How can a small helical protein hold on to a surface where oily side chains sit among charged ones? This site on PaREP6, from the TACK group, presents tryptophan, isoleucine and leucine alongside acids and arginines. Covering hydrocarbon is generally favorable, while taking water away from a charge has a cost.

The target sequence: MSLEEWELIDEELRELRKRRADWDFIRKLSPELREAIEVYIERGDLRGAQHIADAPLDEFIEVLRRAKVWTG

The starting 73-residue minibinder: SPIIDELKSMAKSLRRRVIRGEISKEDALNEIASLLQQIINLVKYGGPTEEEYRRLQKIAFLLLMIREYVESN

Folding the sequences together gives this model.
């Protein structure tokens, strides 16, 4: 695969997260959790987003699932 | 690389379940997205060697072929 093909797959996954996102749920979260989820939606970077959330990994993943953006 | 070995194993298991009709279209597409996300994270943040990168490419290609099959059937 070329760099362009990787970027295409990454964009597809980002668009999937954006399309599925429950923005009503996300909007009601604390500012820290909301920022963390927005980073995850944009980048797919679980550990980077977890750091922003300052939450245990399993709890952060559950928030991502409730926000309908968990992809992996 | 144990992580890449596991991704390969999961992709092969998914292909088998898809071909045998043992998984729904929706569940197969979700698992493909999850595995592709894990691969992309390794490519972007995992600093793979050249060999590891080639192995990740092959697994991603397999997942894309499974996705095409699922979407066509």
């Amino acid at each position: 695969m070329s760099l362009e093909e990787w970027e295409l797959i990454d964009e597809e996954l980002r668009e999937l997260r954006k399309r599925r996102a429950d923005w009503d749920f996300i909007r009601k979260l604390s500012p820290e959790l909301r920022e963390a989820i927005e980073v995850y939606i944009e980048r797919g970077d679980l550990r980077g987003a977890q750091h922003i959330a300052d939450a245990p990994l399993d709890e952060f993943i559950e928030v991502l699932r409730r926000a309908k953006v968990w992809t992996g | 690389s144990p992580i890449i070995d596991e991704l390969k194993s999961m992709a092969k298991s998914l292909r088998r379940r898809v071909i045998r009709g043992e998984i729904s279209k929706e569940d197969a597409l979700n698992e493909i997205a999850s595995l592709l996300q894990q691969i992309i994270n390794l490519v972007k943040y995992g600093g793979p060697t050249e060999e590891e990168y080639r192995r990740l490419q092959k697994i991603a290609f397999l997942l894309l072929m499974i996705r095409e099959y699922v979407e066509s059937n």

All structures and outcomes here are computed, not measured, and real binding may differ. Each step makes one or more swaps in the baseline, the best binder so far.

Step 1. Is lysine in place of Phe61 enhancing, neutral or detrimental for affinity?

Prediction: Enhancing. On binder helix 3, phenylalanine only grazes the target's Met1, whereas lysine rests against it. Its flexible stem and charged tip may suit a partly exposed position. This swap enters the baseline.

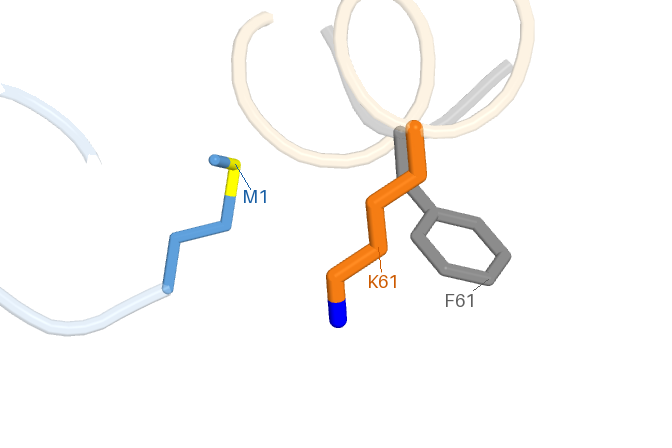
Lysine in place of Phe61 near target Met1, with the old side chain gray, the new one orange and the target's residues blue. In every panel, a dashed line is a polar contact in that particular model; a bond that most other predictions lack is treated as absent in the text.

Step 2. Is binding diminished with isoleucine in place of Ala33, methionine in place of Ile40 and tyrosine in place of Arg67?

Prediction: Yes, diminished. On helix 2, Ile33 reaches target Leu16, and Met40 keeps isoleucine's partners. On helix 3, Tyr67 gives up arginine's salt bridge to target Glu12, a plausible cost, though the swaps cannot be judged separately.

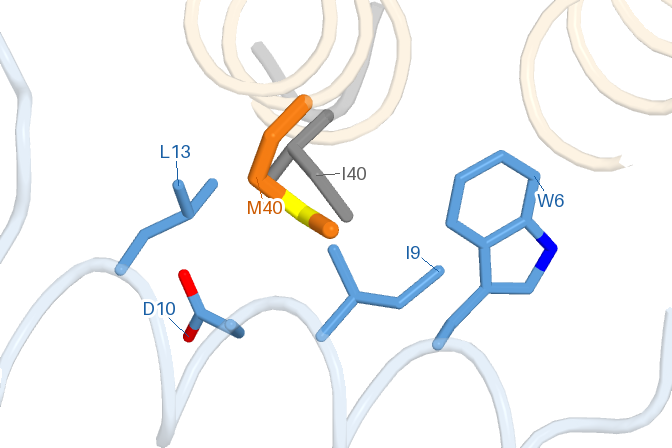
Methionine in place of Ile40, with target Trp6, Ile9, Asp10 and Leu13.

Step 3. Are leucine in place of Gln37, asparagine in place of Lys44 and alanine in place of Leu64 likely to strengthen binding?

Prediction: No, they probably weaken it. The binder docks differently. Position 37 trades target Leu13, Thr71 and Arg17 for Ile9, which the shortened residue 64 no longer covers. Position 44 exchanges a salt bridge with target Asp10 for a hydrogen bond to target Arg19.

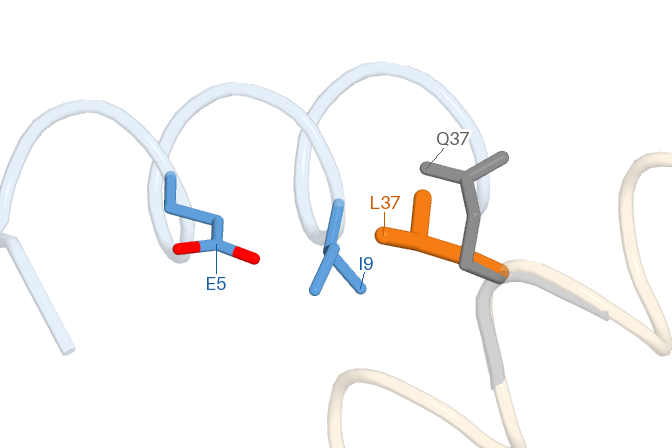
Leucine in place of Gln37, with target Glu5 and Ile9 and the old binder overlaid on the new pose.

Step 4. Does alanine in place of Gln37 impair binding?

Prediction: No, binding is left about intact. This helix 2 position loses its hold on target Leu13 and Thr71 and its hydrogen bond to Arg17. New contacts elsewhere, including a salt bridge from binder Lys44 to target Glu7, may compensate. The baseline keeps glutamine.

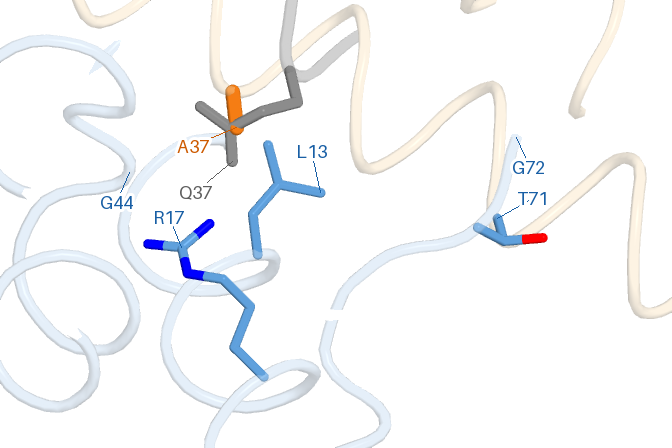
Alanine in place of Gln37, with target Leu13, Arg17 and Thr71.

Step 5. Taken together, are asparagine in place of Lys44, histidine in place of Tyr45 and methionine in place of Lys61 enhancing, neutral or detrimental?

Prediction: Strongly detrimental. Uncharged Asn44 loses the salt bridge to target Asp10, and His45 scarcely reaches target Asp45, where tyrosine lies snugly. Met61 still meets target Met1, so the two helix 2 losses are the more obvious suspects.

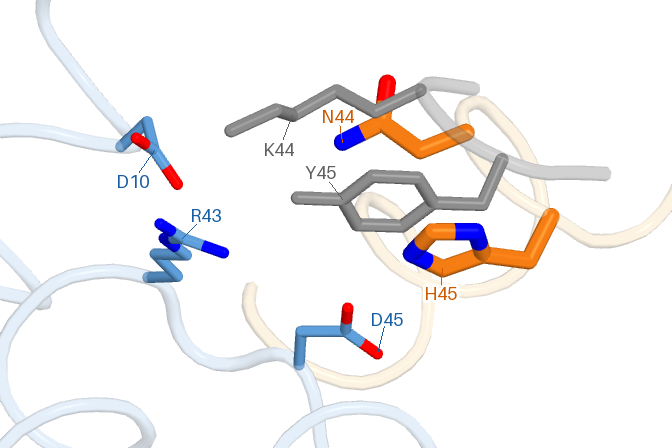
Histidine in place of Tyr45 and asparagine in place of Lys44, with target Asp10, Arg43 and Asp45.

Step 6. Is binding diminished with glutamate in place of Gln57, phenylalanine in place of Lys61 and isoleucine in place of Leu62?

Prediction: Yes, diminished. On helix 3, positions 57 and 61 still touch target Met1, Glu57 preserves the hydrogen bond to its backbone, and position 62 has no lasting partner either way. The contacts leave this decline unexplained.

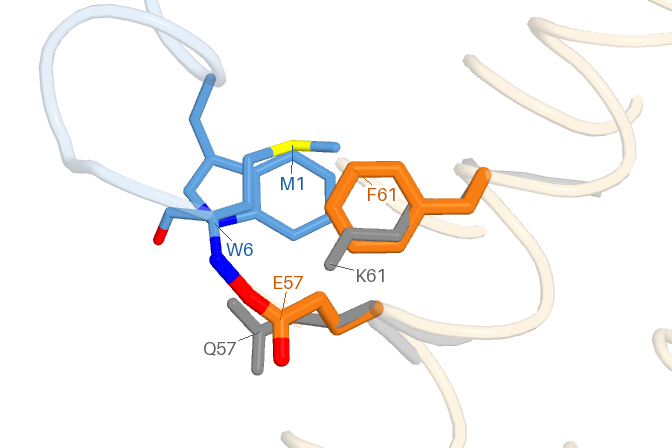
Glutamate in place of Gln57 and phenylalanine in place of Lys61, with target Met1 and Trp6.

Step 7. Is asparagine in place of Ile40 likely to strengthen binding?

Prediction: No, it probably weakens it. Isoleucine spans target Trp6, Ile9 and Asp10. Asparagine hydrogen-bonds to Asp10 but abandons the other two, and binder Leu36 also leaves Ile9. New hydrogen bonds apparently fail to repay the lost hydrophobic cover.

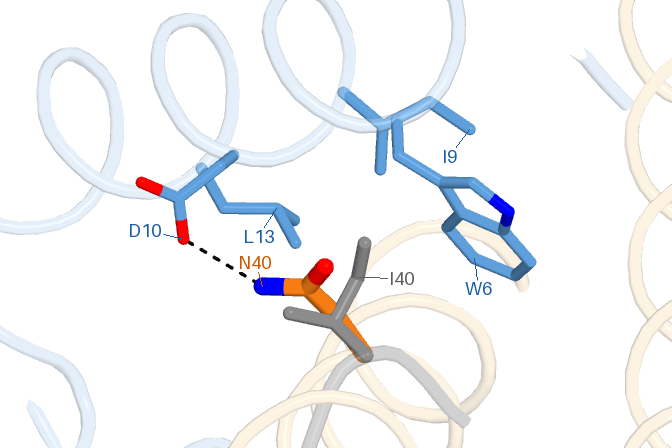
Asparagine in place of Ile40, with target Trp6, Ile9, Asp10 and Leu13.

Step 8. Do phenylalanine in place of Tyr53, lysine in place of Ala60 and arginine in place of Lys61 impair binding?

Prediction: Yes, binding is impaired. Lys60 extends beyond target Trp6 to Met1 and Ile9 and pairs with Glu5. However, Phe53 lacks the hydroxyl that hydrogen-bonds to Trp6 and the Met1 backbone, Arg61 only brushes Met1, and binder Gln57 loses its own bond there. Any of these changes could contribute.

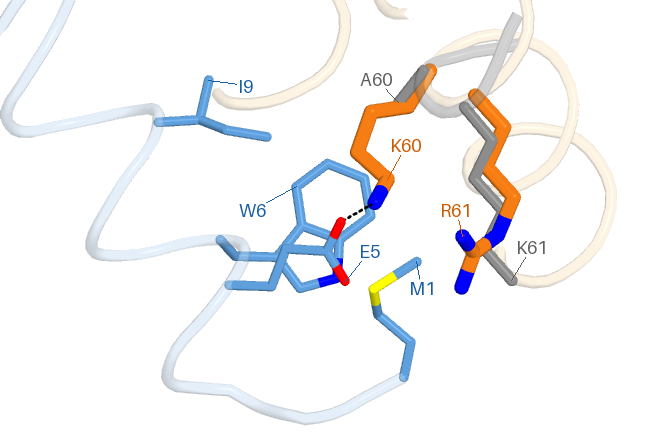
Lysine in place of Ala60 and arginine in place of Lys61, with target Met1, Glu5, Trp6 and Ile9.

Step 9. Is leucine in place of Lys8 enhancing, neutral or detrimental?

Prediction: Neutral. Neither side chain at this helix 1 position makes lasting contact with the target, which probably explains the indifference. The swap is not kept.

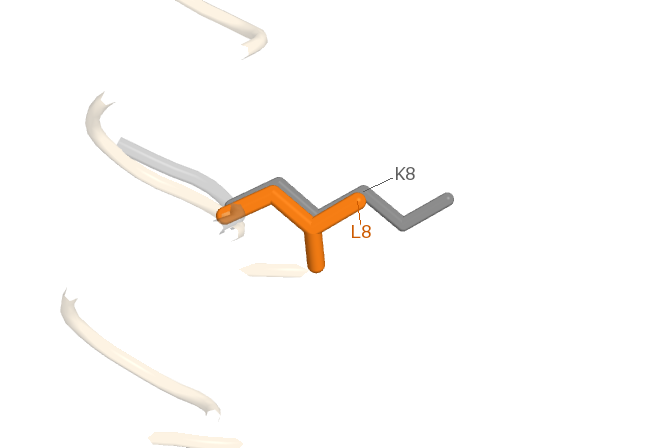
Leucine in place of Lys8, with no target residue near enough to draw.

Step 10. Is binding diminished with threonine in place of Asn41?

Prediction: No, it is essentially undiminished. Asparagine on helix 2 hydrogen-bonds to the backbone of target Gly44, while threonine merely skims that residue and target Gly72. The bond seems dispensable, but the baseline is unchanged.

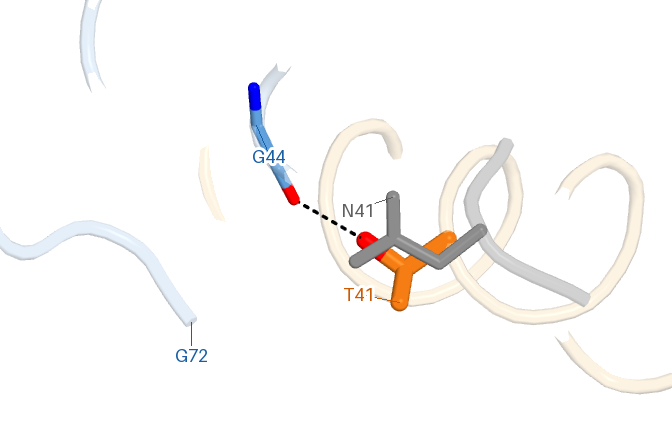
Threonine in place of Asn41, with target Gly44 and Gly72.

Step 11. Are tyrosine in place of Leu36, methionine in place of Ile40 and glutamate in place of Tyr53 likely to strengthen binding?

Prediction: No, they probably weaken it greatly. The variant cannot be placed reliably, so its contacts are unknown. In the baseline, these positions cover target Ile9 and Trp6. A bulky ring at 36 might crowd that patch, and an acid at 53 might suit it poorly.

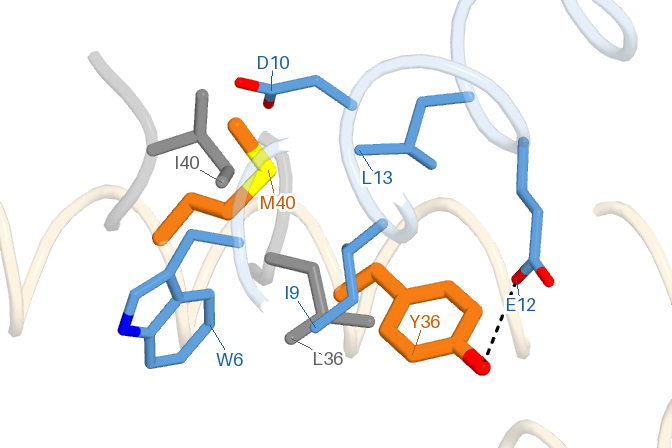
Methionine in place of Ile40 and tyrosine in place of Leu36, with target Trp6, Ile9, Glu12 and Leu13.

Step 12. Does arginine in place of Ala60 impair binding?

Prediction: Yes, binding is impaired. Alanine on helix 3 touches target Trp6. Arginine adds target Met1, Ile9 and a salt bridge to Glu5, but binder Lys61 loses Met1. Despite its extra contacts, a long charged chain may fit badly where a methyl group suffices.

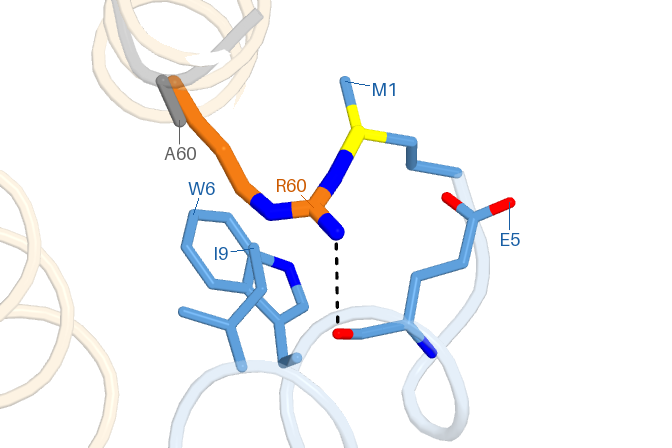
Arginine in place of Ala60, with target Met1, Glu5, Trp6 and Ile9.

Step 13. Taken together, are methionine in place of Ile40, isoleucine in place of Tyr53 and alanine in place of Gln57 enhancing, neutral or detrimental?

Prediction: Enhancing. Met40 retains target Trp6, Ile9 and Asp10 and adds Leu13, which binder Leu36 now also reaches. Positions 53 and 57 surrender their hydrogen bonds, and Ala57 settles against Trp6 as Ile53 largely withdraws from it. Better nonpolar fit may be responsible, but Met40 also appears in two losing variants, so credit belongs to the set. All three swaps enter the baseline.

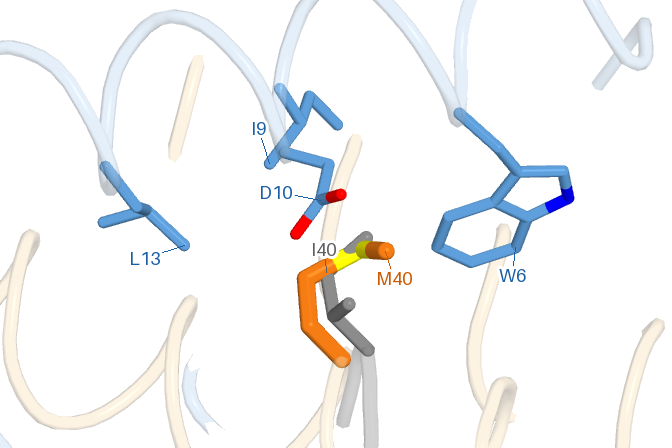
Methionine in place of Ile40, with target Trp6, Ile9, Asp10 and Leu13.

Step 14. Is binding diminished with lysine in place of Leu36, leucine in place of Asn41 and alanine in place of Lys61?

Prediction: Yes, severely. No trustworthy arrangement of the complex emerges. Leu36 covers target Ile9 and Leu13, where burying a charge could be costly. The other swaps remove side chains that meet the target's Gly72 backbone and Met1, so the cause remains uncertain.

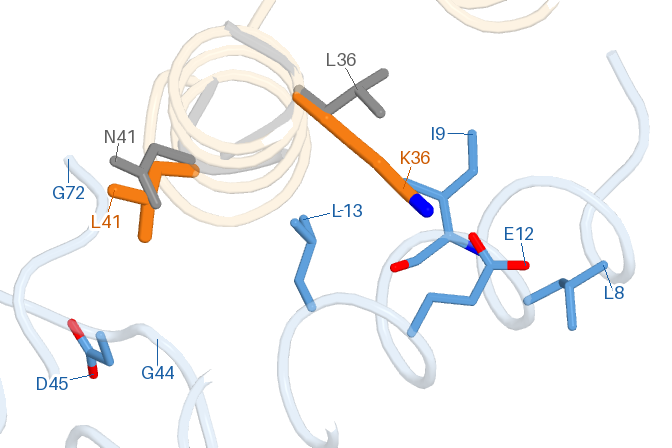
Lysine in place of Leu36 and leucine in place of Asn41, overlaid on the baseline pose, with target Ile9, Leu13, Gly44 and Gly72.

Step 15. Are aspartate in place of Asn30, alanine in place of Gln37 and arginine in place of Glu71 likely to strengthen binding?

Prediction: Yes, likely. On helix 2, Asp30 turns a hydrogen bond with target Arg20 into a salt bridge. Ala37 keeps target Leu13 but releases Arg17, Thr71 and Gly72, and binder position 71 has no stable partner before or after. The charge pair is a reasonable explanation, though untested alone. All three swaps enter the baseline.

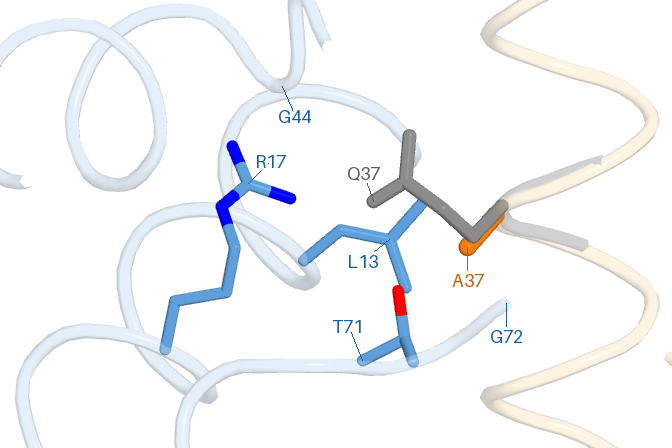
Alanine in place of Gln37, with target Leu13, Arg17, Thr71 and Gly72.

Step 16. Do asparagine in place of Gln38, methionine in place of Ala60 and methionine in place of Lys61 impair binding?

Prediction: Yes, binding is greatly impaired. The baseline residues touch target Gly72, Trp6 and Met1 respectively, but the variant's placement is too uncertain to compare. Crowding at 60 would fit the lysine and arginine results there, although the other swaps may share the blame.

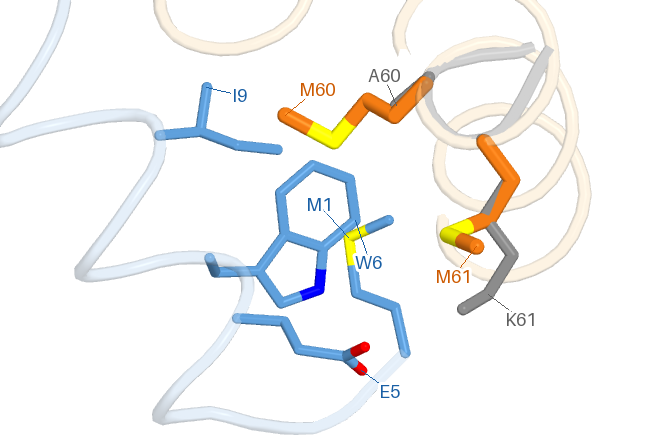
Methionine in place of both Ala60 and Lys61, overlaid on the baseline pose, with target Met1, Glu5, Trp6 and Ile9.

The best design carries the swaps from steps 1, 13 and 15 and is predicted to bind far better than the start: SPIIDELKSMAKSLRRRVIRGEISKEDALDEIASLLAQIMNLVKYGGPTEEEIRRLAKIAKLLLMIREYVRSN

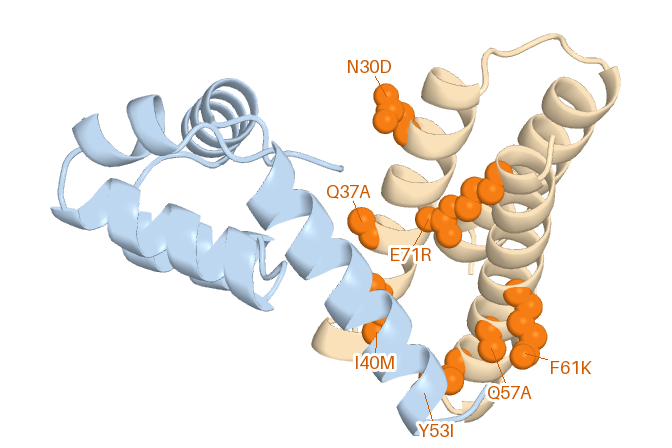
The final complex, with the target pale blue, the binder pale orange and side chains that differ from the start as orange spheres.

What does this target want? The predictions favor nonpolar cover for its Trp6, Ile9 and Leu13, supplied by binder Leu36, Ile39, Met40, Val43 and Leu64, with small alanines at 37, 57 and 60. Around that center they favor complementary charges: binder Asp30 with target Arg20, binder Lys44 with target Asp10, and binder Arg67 with target Glu12. Binder Tyr45 lies against target Asp45 and binder Lys61 against target Met1, while binder Ser34 and Asn41 hydrogen-bond to the target's backbone.

Single swaps argue against polar asparagine at binder position 40 and bulky arginine at 60. Combined swaps suggest, less directly, avoiding other long chains at 60, a ring or charge at 36, and loss of the positive charges at 44 and 67. Overall, the predictions favor preserving the hydrophobic fit over adding a hydrogen bond or salt bridge that disturbs it.